# Shaping a minibinder against a winged helix-turn-helix domain

A tryptophan, next to a glycine on one of the target's helices, was the most distinctive residue of this binding site. The target was a winged helix-turn-helix domain-containing protein from a Planctomycetaceae bacterium, and the starting design was a 73-residue minibinder. Every structure and effect described here came from a model's assessment of the interface, computed rather than measured.

Target sequence: MRQTDFADRSRDEQIGAIAGTIWQFLNSNDQVSASKLVKEIEGSRDLIMQGIGWLAREGKLEFIAKQKGKQRQLIRLK

Starting binder: QSEEESREESLAAMRFILRRIPENIQEIVDLMAELRKSKDSKKILKEIDEEIEDLRDNVPVFAYLFRSFLEDQ

This is the structural model for those sequences.
């Protein structure tokens, strides 16, 4: 169990940490696309998407659907 | 946050992201039809590329939410 779970726990720590970085970025940048987060935050695209999911699960994010005449789906803190 | 509130937040997030995926696909279908009719394709192609990117991102977000929800059961 401990040996087989080491990588999984390390991944969970990575997700928690990048969720914190994403939270801080959104706190300073109101609303941004997921692409902006990928460009500006150090980490793989997959890890960043998992961080977004982490914050969403905690109810901390608002997703703003693309509207007619707007370019991108956006994300902001609630 | 209560367990019931946390469950509701998770389901709401999953529902929202899941609805976005078919909308991404439909927009690409519509833009492709527009592309066939248009002589000025540069903007349309950019919009398609951005929809593909959003679709690519929404799937792993949903996948994480769903797997996390399973683990909480």
């Amino acid at each position: 169990m401990r040996q087989t779970d080491f990588a999984d726990r390390s991944r969970d720590e990575q997700i928690g940490a990048i969720a914190g970085t994403i939270w801080q970025f959104l706190n300073s940048n109101d609303q941004v696309s997921a692409s902006k987060l990928v460009k500006e935050i150090e980490g793989s695209r997959d890890l960043i998407m998992q961080g977004i999911g982490w914050l969403a699960r905690e109810g901390k994010l608002e997703f703003i659907a693309k509207q007619k005449g707007k370019q991108r789906q956006l994300i902001r803190l609630k | 946050q209560s367990e019931e509130e946390s469950r509701e937040e998770s389901l709401a997030a999953m529902r929202f992201i899941l609805r976005r995926i078919p909308e991404n696909i439909q927009e690409i279908v519509d833009l492709m039809a527009e592309l066939r009719k248009s002589k000025d394709s540069k903007k349309i192609l950019k919009e398609i590329d951005e929809e593909i990117e959003d679709l690519r991102d929404n799937v792993p977000v949903f996948a994480y939410l769903f797997r996390s929800f399973l683990e909480d059961q």

The binder's second helix lay across target Met49, Gly53 and Trp54, while its first helix reached target Phe63 and Lys78. Each trial made three substitutions in the current lead, the best binder so far, and was compared with it.

## The aromatic contacts and the first helix

Trial 1 made Ile17Phe, Tyr64Phe and Glu71Arg, and predicted affinity increased. Binder Phe17 kept the isoleucine's contact with target Phe63. Binder Phe64 lay against target Ile15, Gln50, Gly53 and Trp54 as the tyrosine had, suggesting that the hydroxyl was dispensable. Binder Arg71 formed a salt bridge with target Asp12, where glutamate had found no steady partner. Charge pairing offered a plausible explanation, though no substitution was tested alone. This design became the current lead.

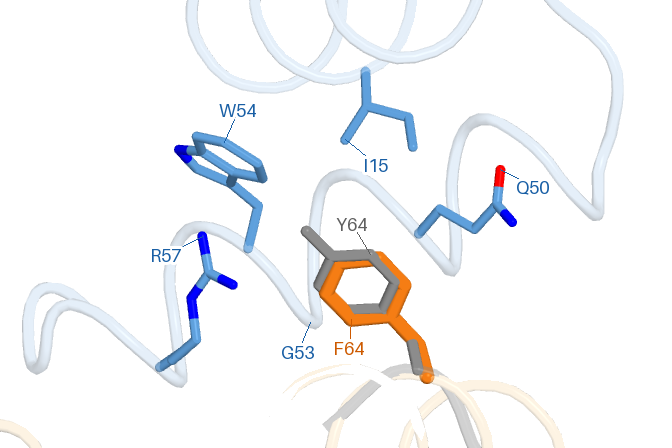
Tyr64Phe beside target Ile15, Gln50, Gly53 and Trp54, with the old side chain gray, the new one orange and target residues blue. The close-ups each come from a single predicted structure, whose polar contacts are dashed; the discussion ignores those that don't recur across predictions.

Trial 2 combined Arg20Trp, Lys39Ser and Ile44Val, which were expected to hurt binding. Binder Arg20 had only grazed the target, whereas tryptophan rested against target Phe63, Ile64 and Gln73. Binder positions 39 and 44 made no steady contact before or after. The contacts did not explain the decline, and the lead was unchanged.

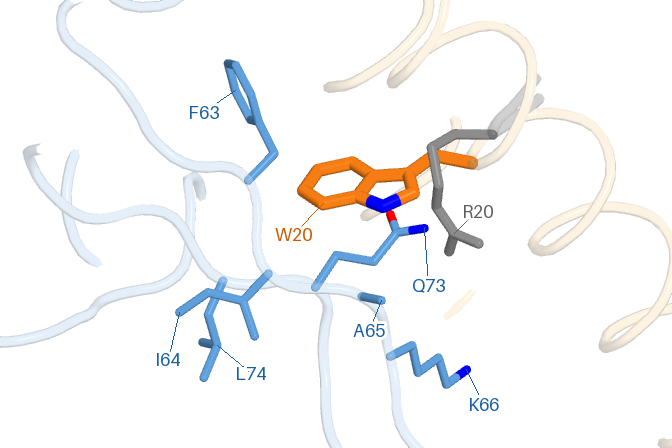
Arg20Trp with target Phe63, Ile64, Ala65 and Gln73.

With Gln1Pro, Ser10Asp and Phe16Ile in trial 3, predicted affinity decreased sharply, and the model could not place the binder reliably. Binder Phe16 had leaned on target Phe63, while Gln1 and Ser10 had only brushed target Glu58 and Arg57, respectively. Without a dependable structure, the cause remained open.

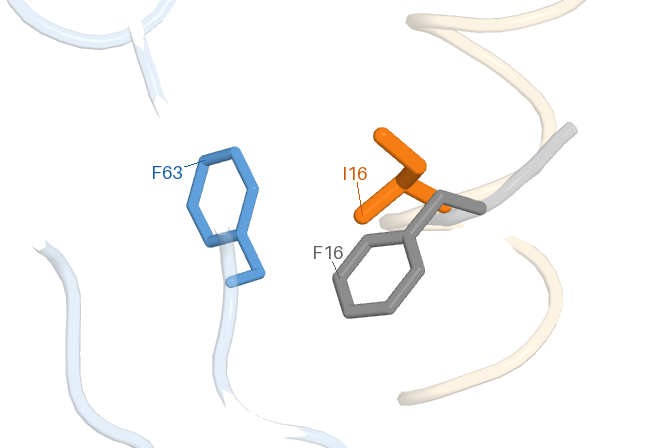
Phe16Ile beside target Phe63.

Trial 4 introduced Glu9Arg, Glu27Ile and Leu65Asn, leaving a design much less likely to bind, by the model. Its placement was also uncertain. Binder Glu9 had paired with target Lys78, and Leu65 had covered target Gly53 and Arg57. Reversing that charge or making that hydrophobic contact polar could each have been costly. Binder Glu27 had been peripheral.

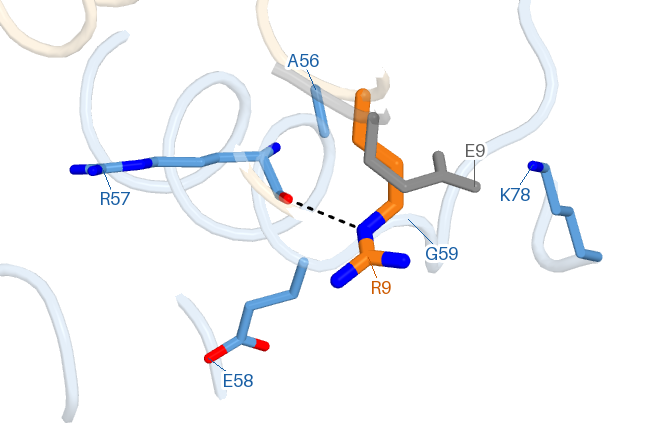
Glu9Arg near target Gly59 and Lys78.

## The second helix and its neighbours

Trial 5 tested Arg20Lys, Asp57Leu and Asn58His, and predicted affinity fell steeply. Binder Leu57 extended its contacts to target Ile52, Gln73 and Ile75 but could not replace aspartate's salt bridge with target Arg45. Binder His58 kept the hydrogen bond to target Gln73, which Lys20 only skimmed. Nearby, binder Glu53 and Asp54 lost their salt bridges with target Arg72. The added hydrophobic contact apparently did not make up for the disturbed polar network.

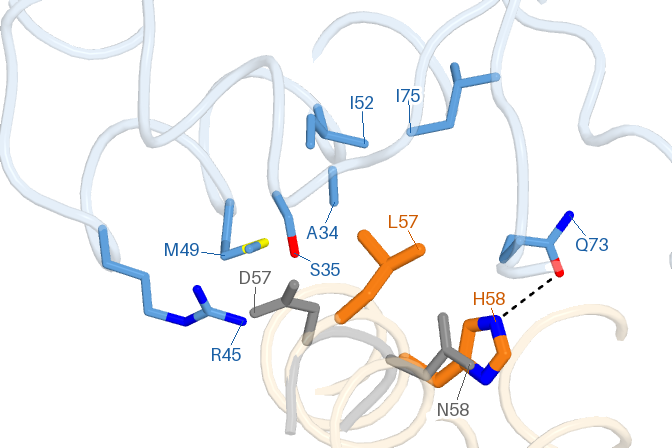
Asp57Leu and Asn58His among target Ala34, Arg45, Met49, Ile52 and Gln73.

Glu51Gln, Asn58Gln and Val61Thr, in trial 6, were expected to hurt badly, and no reliable arrangement emerged. Binder Glu51 had touched target Lys66, Asn58 had hydrogen-bonded to target Gln73, and Val61 had sat against target Met49 and Ile52. Threonine resembles valine in shape, but its hydroxyl may have suited that nonpolar patch poorly.

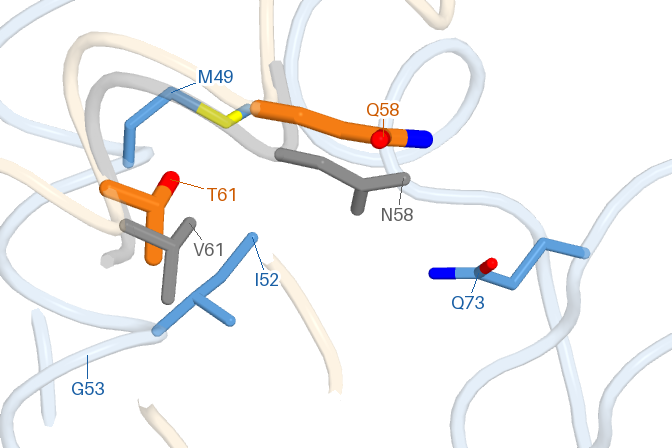
Val61Thr and Asn58Gln with target Met49, Ile52 and Gln73.

Trial 7 brought Phe16Val, Glu47Gln and Arg56Val, with a large decrease in predicted affinity. Binder Val16 still reached target Phe63, and position 47 stayed marginal. Binder Val56 lost the contact that arginine had made with target Arg45, so removing a like-charge pairing did not ensure a gain. Valine's poor helix propensity may have mattered, since both new valines sat in helices.

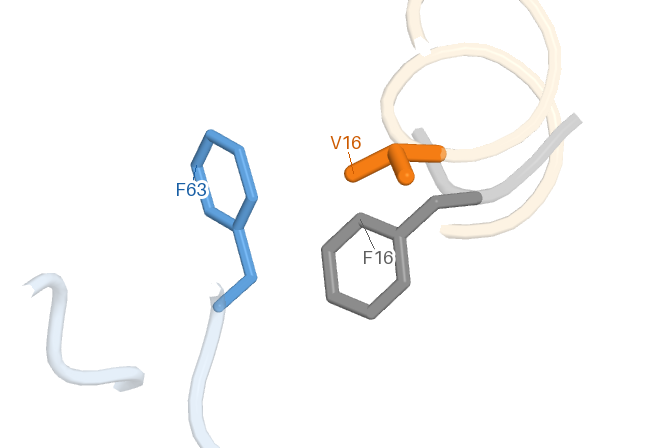
Phe16Val next to target Phe63.

After Gln1Tyr, Glu9Asp and Phe64Leu in trial 8, the model rated binding far less likely and gave no trustworthy pose. Aspartate kept the charge at binder position 9 but may have been too short to reach target Lys78. Leucine removed the flat ring that had covered target Gly53 beside Trp54. Binder Gln1 had made little contact.

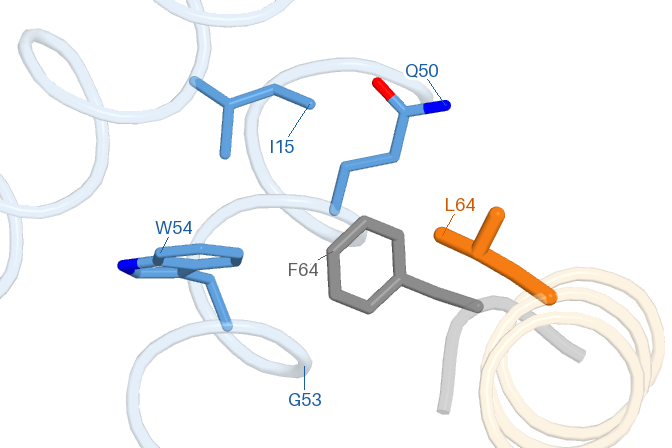
Phe64Leu among target Ile15, Gln50, Gly53 and Trp54.

Trial 9 made Phe17Arg, Arg20Asn and Asp54Glu. Predicted affinity dropped greatly, and the binder's position was unresolved. Arginine put a charge where binder Phe17 had met target Phe63, a plausible liability. The other substitutions shortened the lightly engaged binder Arg20 and lengthened Asp54, a salt-bridge partner of target Arg72.

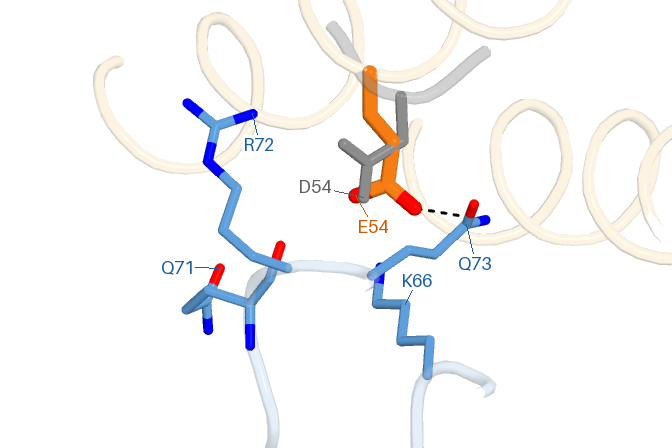
Asp54Glu near target Lys66, Arg72 and Gln73.

In trial 10, Gln1Thr, Phe16Met and Glu27Tyr were expected to hurt considerably, again without a credible complex. Methionine replaced the ring facing target Phe63, and tyrosine removed a negative charge loosely adjacent to target Lys66 and Lys68. The individual effects could not be separated, and the trial 1 design remained the current lead.

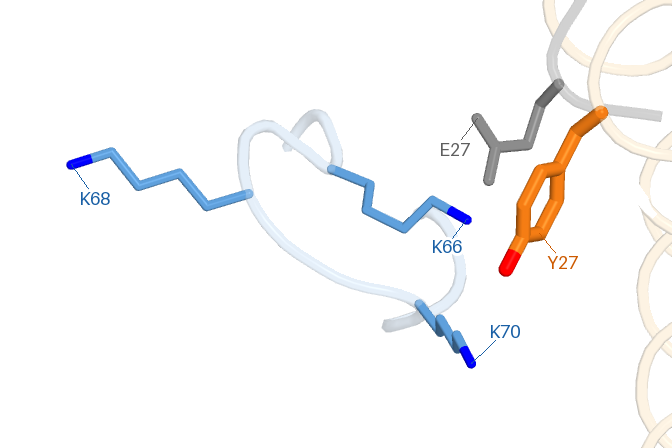
Glu27Tyr near target Lys66, Lys68 and Lys70.

## Around target Arg45, Met49 and Lys78

Trial 11 combined Ser6Arg, Asp57Asn and Val61Ile, making the design more likely to bind, by the model. Binder Asn57 kept its contacts with target Ala34 and Met49 and exchanged the salt bridge for hydrogen bonds to target Ser35 and Arg45. Binder Ile61 offered a slightly larger hydrophobic side chain to target Met49 and Ile52. Binder Arg6 lay against target Arg57, which serine had hardly reached, and binder Asp72 gained a salt bridge with that arginine. A closer fit may have explained the gain, and all three substitutions were carried forward.

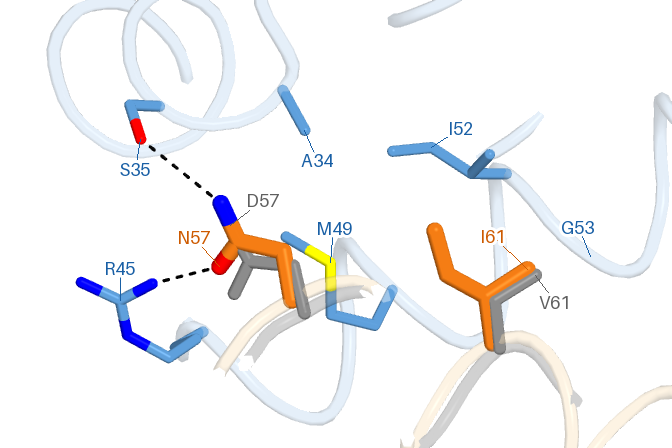
Asp57Asn and Val61Ile with target Ala34, Ser35, Arg45, Met49 and Ile52.

Trial 12 tried Glu9Arg, Ile44Val and Glu50Asp, and predicted affinity decreased markedly. Binder Arg9 touched target Glu58, abandoning glutamate's contact with target Gly59 and salt bridge with Lys78. Binder Asp50 added a salt bridge to the existing contact with target Arg72, and Val44 stayed off the interface. The charge reversal near target Lys78 was the likeliest cause.

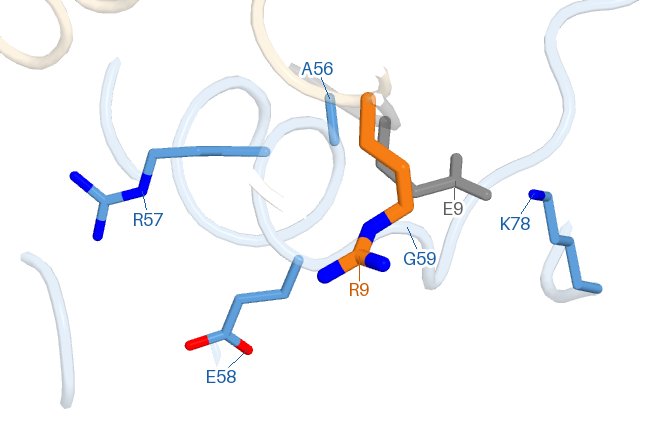
Glu9Arg near target Glu58, Gly59 and Lys78.

Glu9Arg, Arg20Trp and Asn57Asp were expected to hurt severely in trial 13. Binder Arg9 again lacked the bridge to target Lys78. Binder Trp20 spread over target Phe63, Ile64, Ala65 and Gln73 but gave up arginine's hydrogen bond to Gln73. Binder Asp57 restored the salt bridge with target Arg45 while bonding to Ser35. Aspartate had served there in earlier leads, so suspicion fell mainly on the other two substitutions.

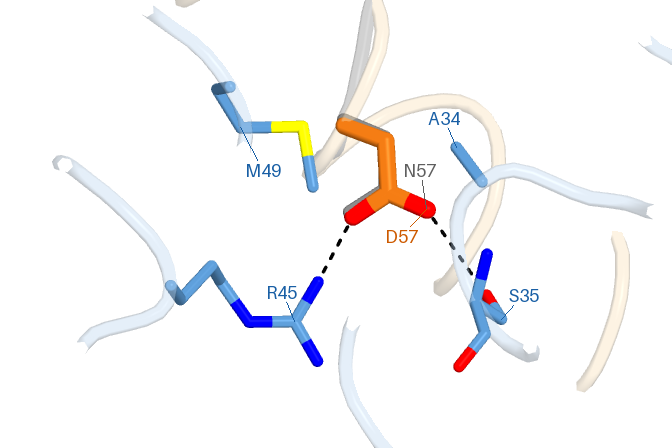
Asn57Asp with target Ala34, Ser35, Arg45 and Met49.

For trial 14, the substitutions were Glu50Asp, Pro60Asp and Ser68Leu, and predicted affinity rose. Binder Asp50 again gained a salt bridge with target Arg72. Binder Asp60 kept proline's contact with target Met49 and paired with Arg45, despite sitting near the like-charged target Asp46. Replacing proline may also have steadied the helix. Binder Leu68 settled against target Trp54 and Arg57, where serine had only grazed the arginine, plausibly extending the hydrophobic interface. This became the current lead.

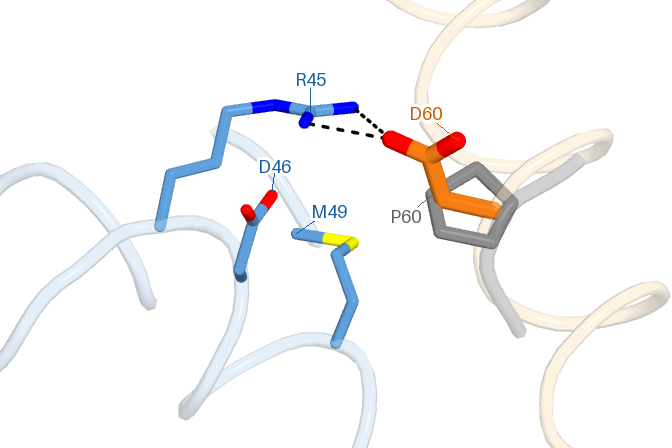
Pro60Asp beside target Arg45, Asp46 and Met49.

Trial 15 made Gln1Pro, Arg7Ala and Asp60Ser, leaving predicted affinity essentially unchanged. Binder Pro1 still touched target Glu58 but lost glutamine's hydrogen bonds to the target backbone, and position 7 had no steady partner either way. Binder Ser60 retained the contact with target Met49 while shedding both the attraction to Arg45 and the repulsion from Asp46, which may have cancelled out. The lead was kept.

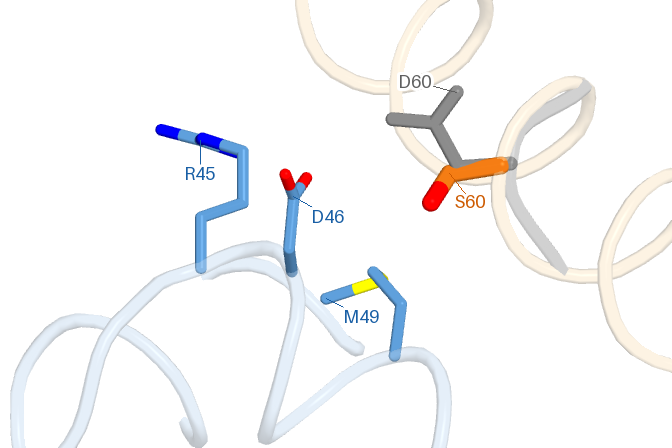
Asp60Ser beside target Arg45, Asp46 and Met49.

## The target's Ser35, Phe63 and Arg72 region

Trial 16 introduced Glu47Trp, Glu53Asn and Asp54Leu, which were expected neither to help nor to hurt. Binder position 47 remained unengaged. Binder Asn53 lost glutamate's links to target Ser35 and Arg72, and Leu54 traded the Arg72 salt bridge for contact with target Gln73. Those bridges seemed dispensable here, perhaps because binder Asp50 still paired with the arginine. The lead stood.

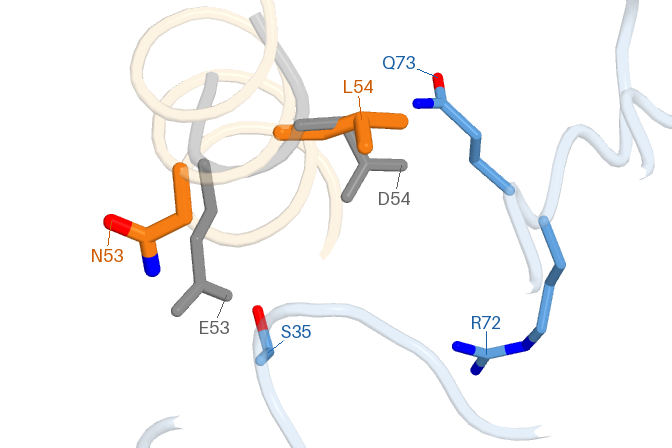
Asp54Leu and Glu53Asn with target Ser35, Arg72 and Gln73.

With Phe16Ile, Phe17Ile and Glu47Met in trial 17, the design was about as likely to bind, by the model, and was not adopted. Binder Ile16 withdrew from target Ala65 and Gln73 and scarcely met Phe63, while Ile17 kept its Phe63 contact. Binder Met47 only brushed target Gln71. Binder Arg20 gained contact with target Phe63 and a hydrogen bond to the Ile64 backbone, possibly compensating. Phe16Ile was therefore tolerable in this setting, despite its presence in trial 3.

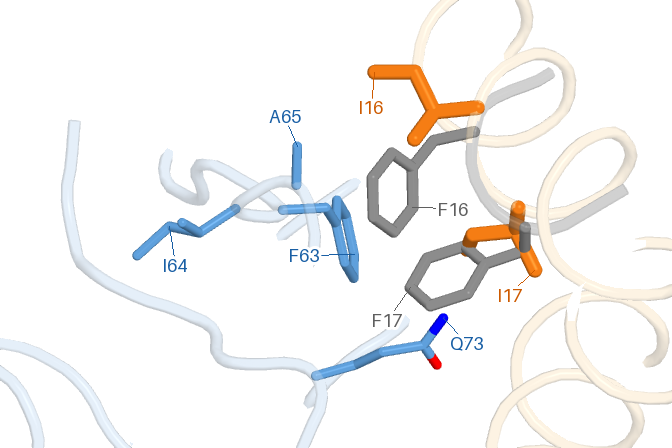
Phe16Ile and Phe17Ile with target Phe63, Ile64, Ala65 and Gln73.

Trial 18 tested Arg20Lys, Glu27Arg and Asn57Gln, and predicted affinity decreased substantially. Binder Lys20 lost the hydrogen bond to target Gln73, and Arg27 pressed a positive charge against target Lys66. The longer binder Gln57 kept target Ser35 and Met49 as partners but lost Ala34 and Arg45. Any of these could have contributed.

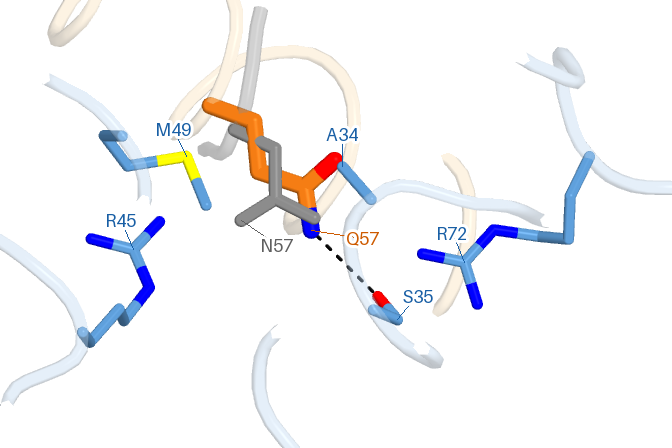
Asn57Gln among target Ala34, Ser35, Arg45 and Met49.

## What this target wants from a binder

The best design came from trial 14, with a confidently modelled interface and much higher predicted affinity than the start. It carried Ser6Arg, Ile17Phe, Glu50Asp, Asp57Asn, Pro60Asp, Val61Ile, Tyr64Phe, Ser68Leu and Glu71Arg.

Final binder: QSEEERREESLAAMRFFLRRIPENIQEIVDLMAELRKSKDSKKILKEIDDEIEDLRNNVDIFAFLFRLFLRDQ

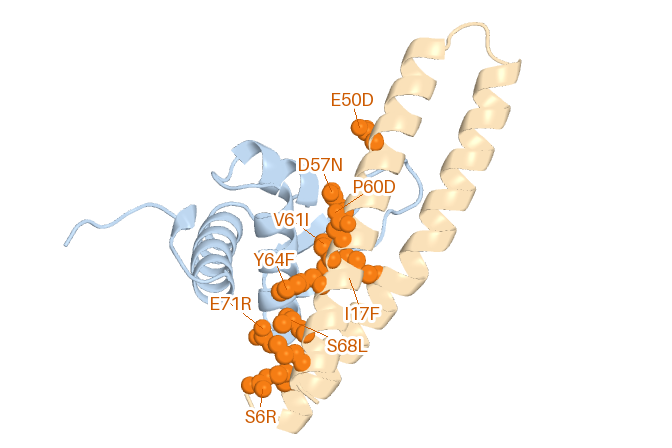
The final complex, with the target pale blue, the binder pale orange and side chains that differ from the start shown as orange spheres.

The predictions favored a hydrophobic face on the binder's second helix: Ile61 against target Met49 and Ile52, an aromatic ring at 64 and Leu65 over target Gly53, and Leu68 beside target Trp54. Near target Phe63, binder positions 16 and 17 accepted either paired phenylalanines or paired isoleucines.

Around that core, the model favored binder Glu9 for target Lys78, Arg20 and Asn58 for target Gln73, and a short polar residue, asparagine or aspartate, at 57 for target Arg45. Binder Asp50 and Arg71 supplied complementary charges to target Arg72 and Asp12. Binder positions 47, 53, 54 and 60 tolerated some change.

The predictions argued against reversing or shortening binder Glu9, replacing Arg20 or Glu27, enlarging positions 57 and 58, and putting polar side chains at 17, 61 or 65. Because substitutions always came in groups, these preferences remained inferences, best supported where a pattern recurred, as at binder positions 9 and 20.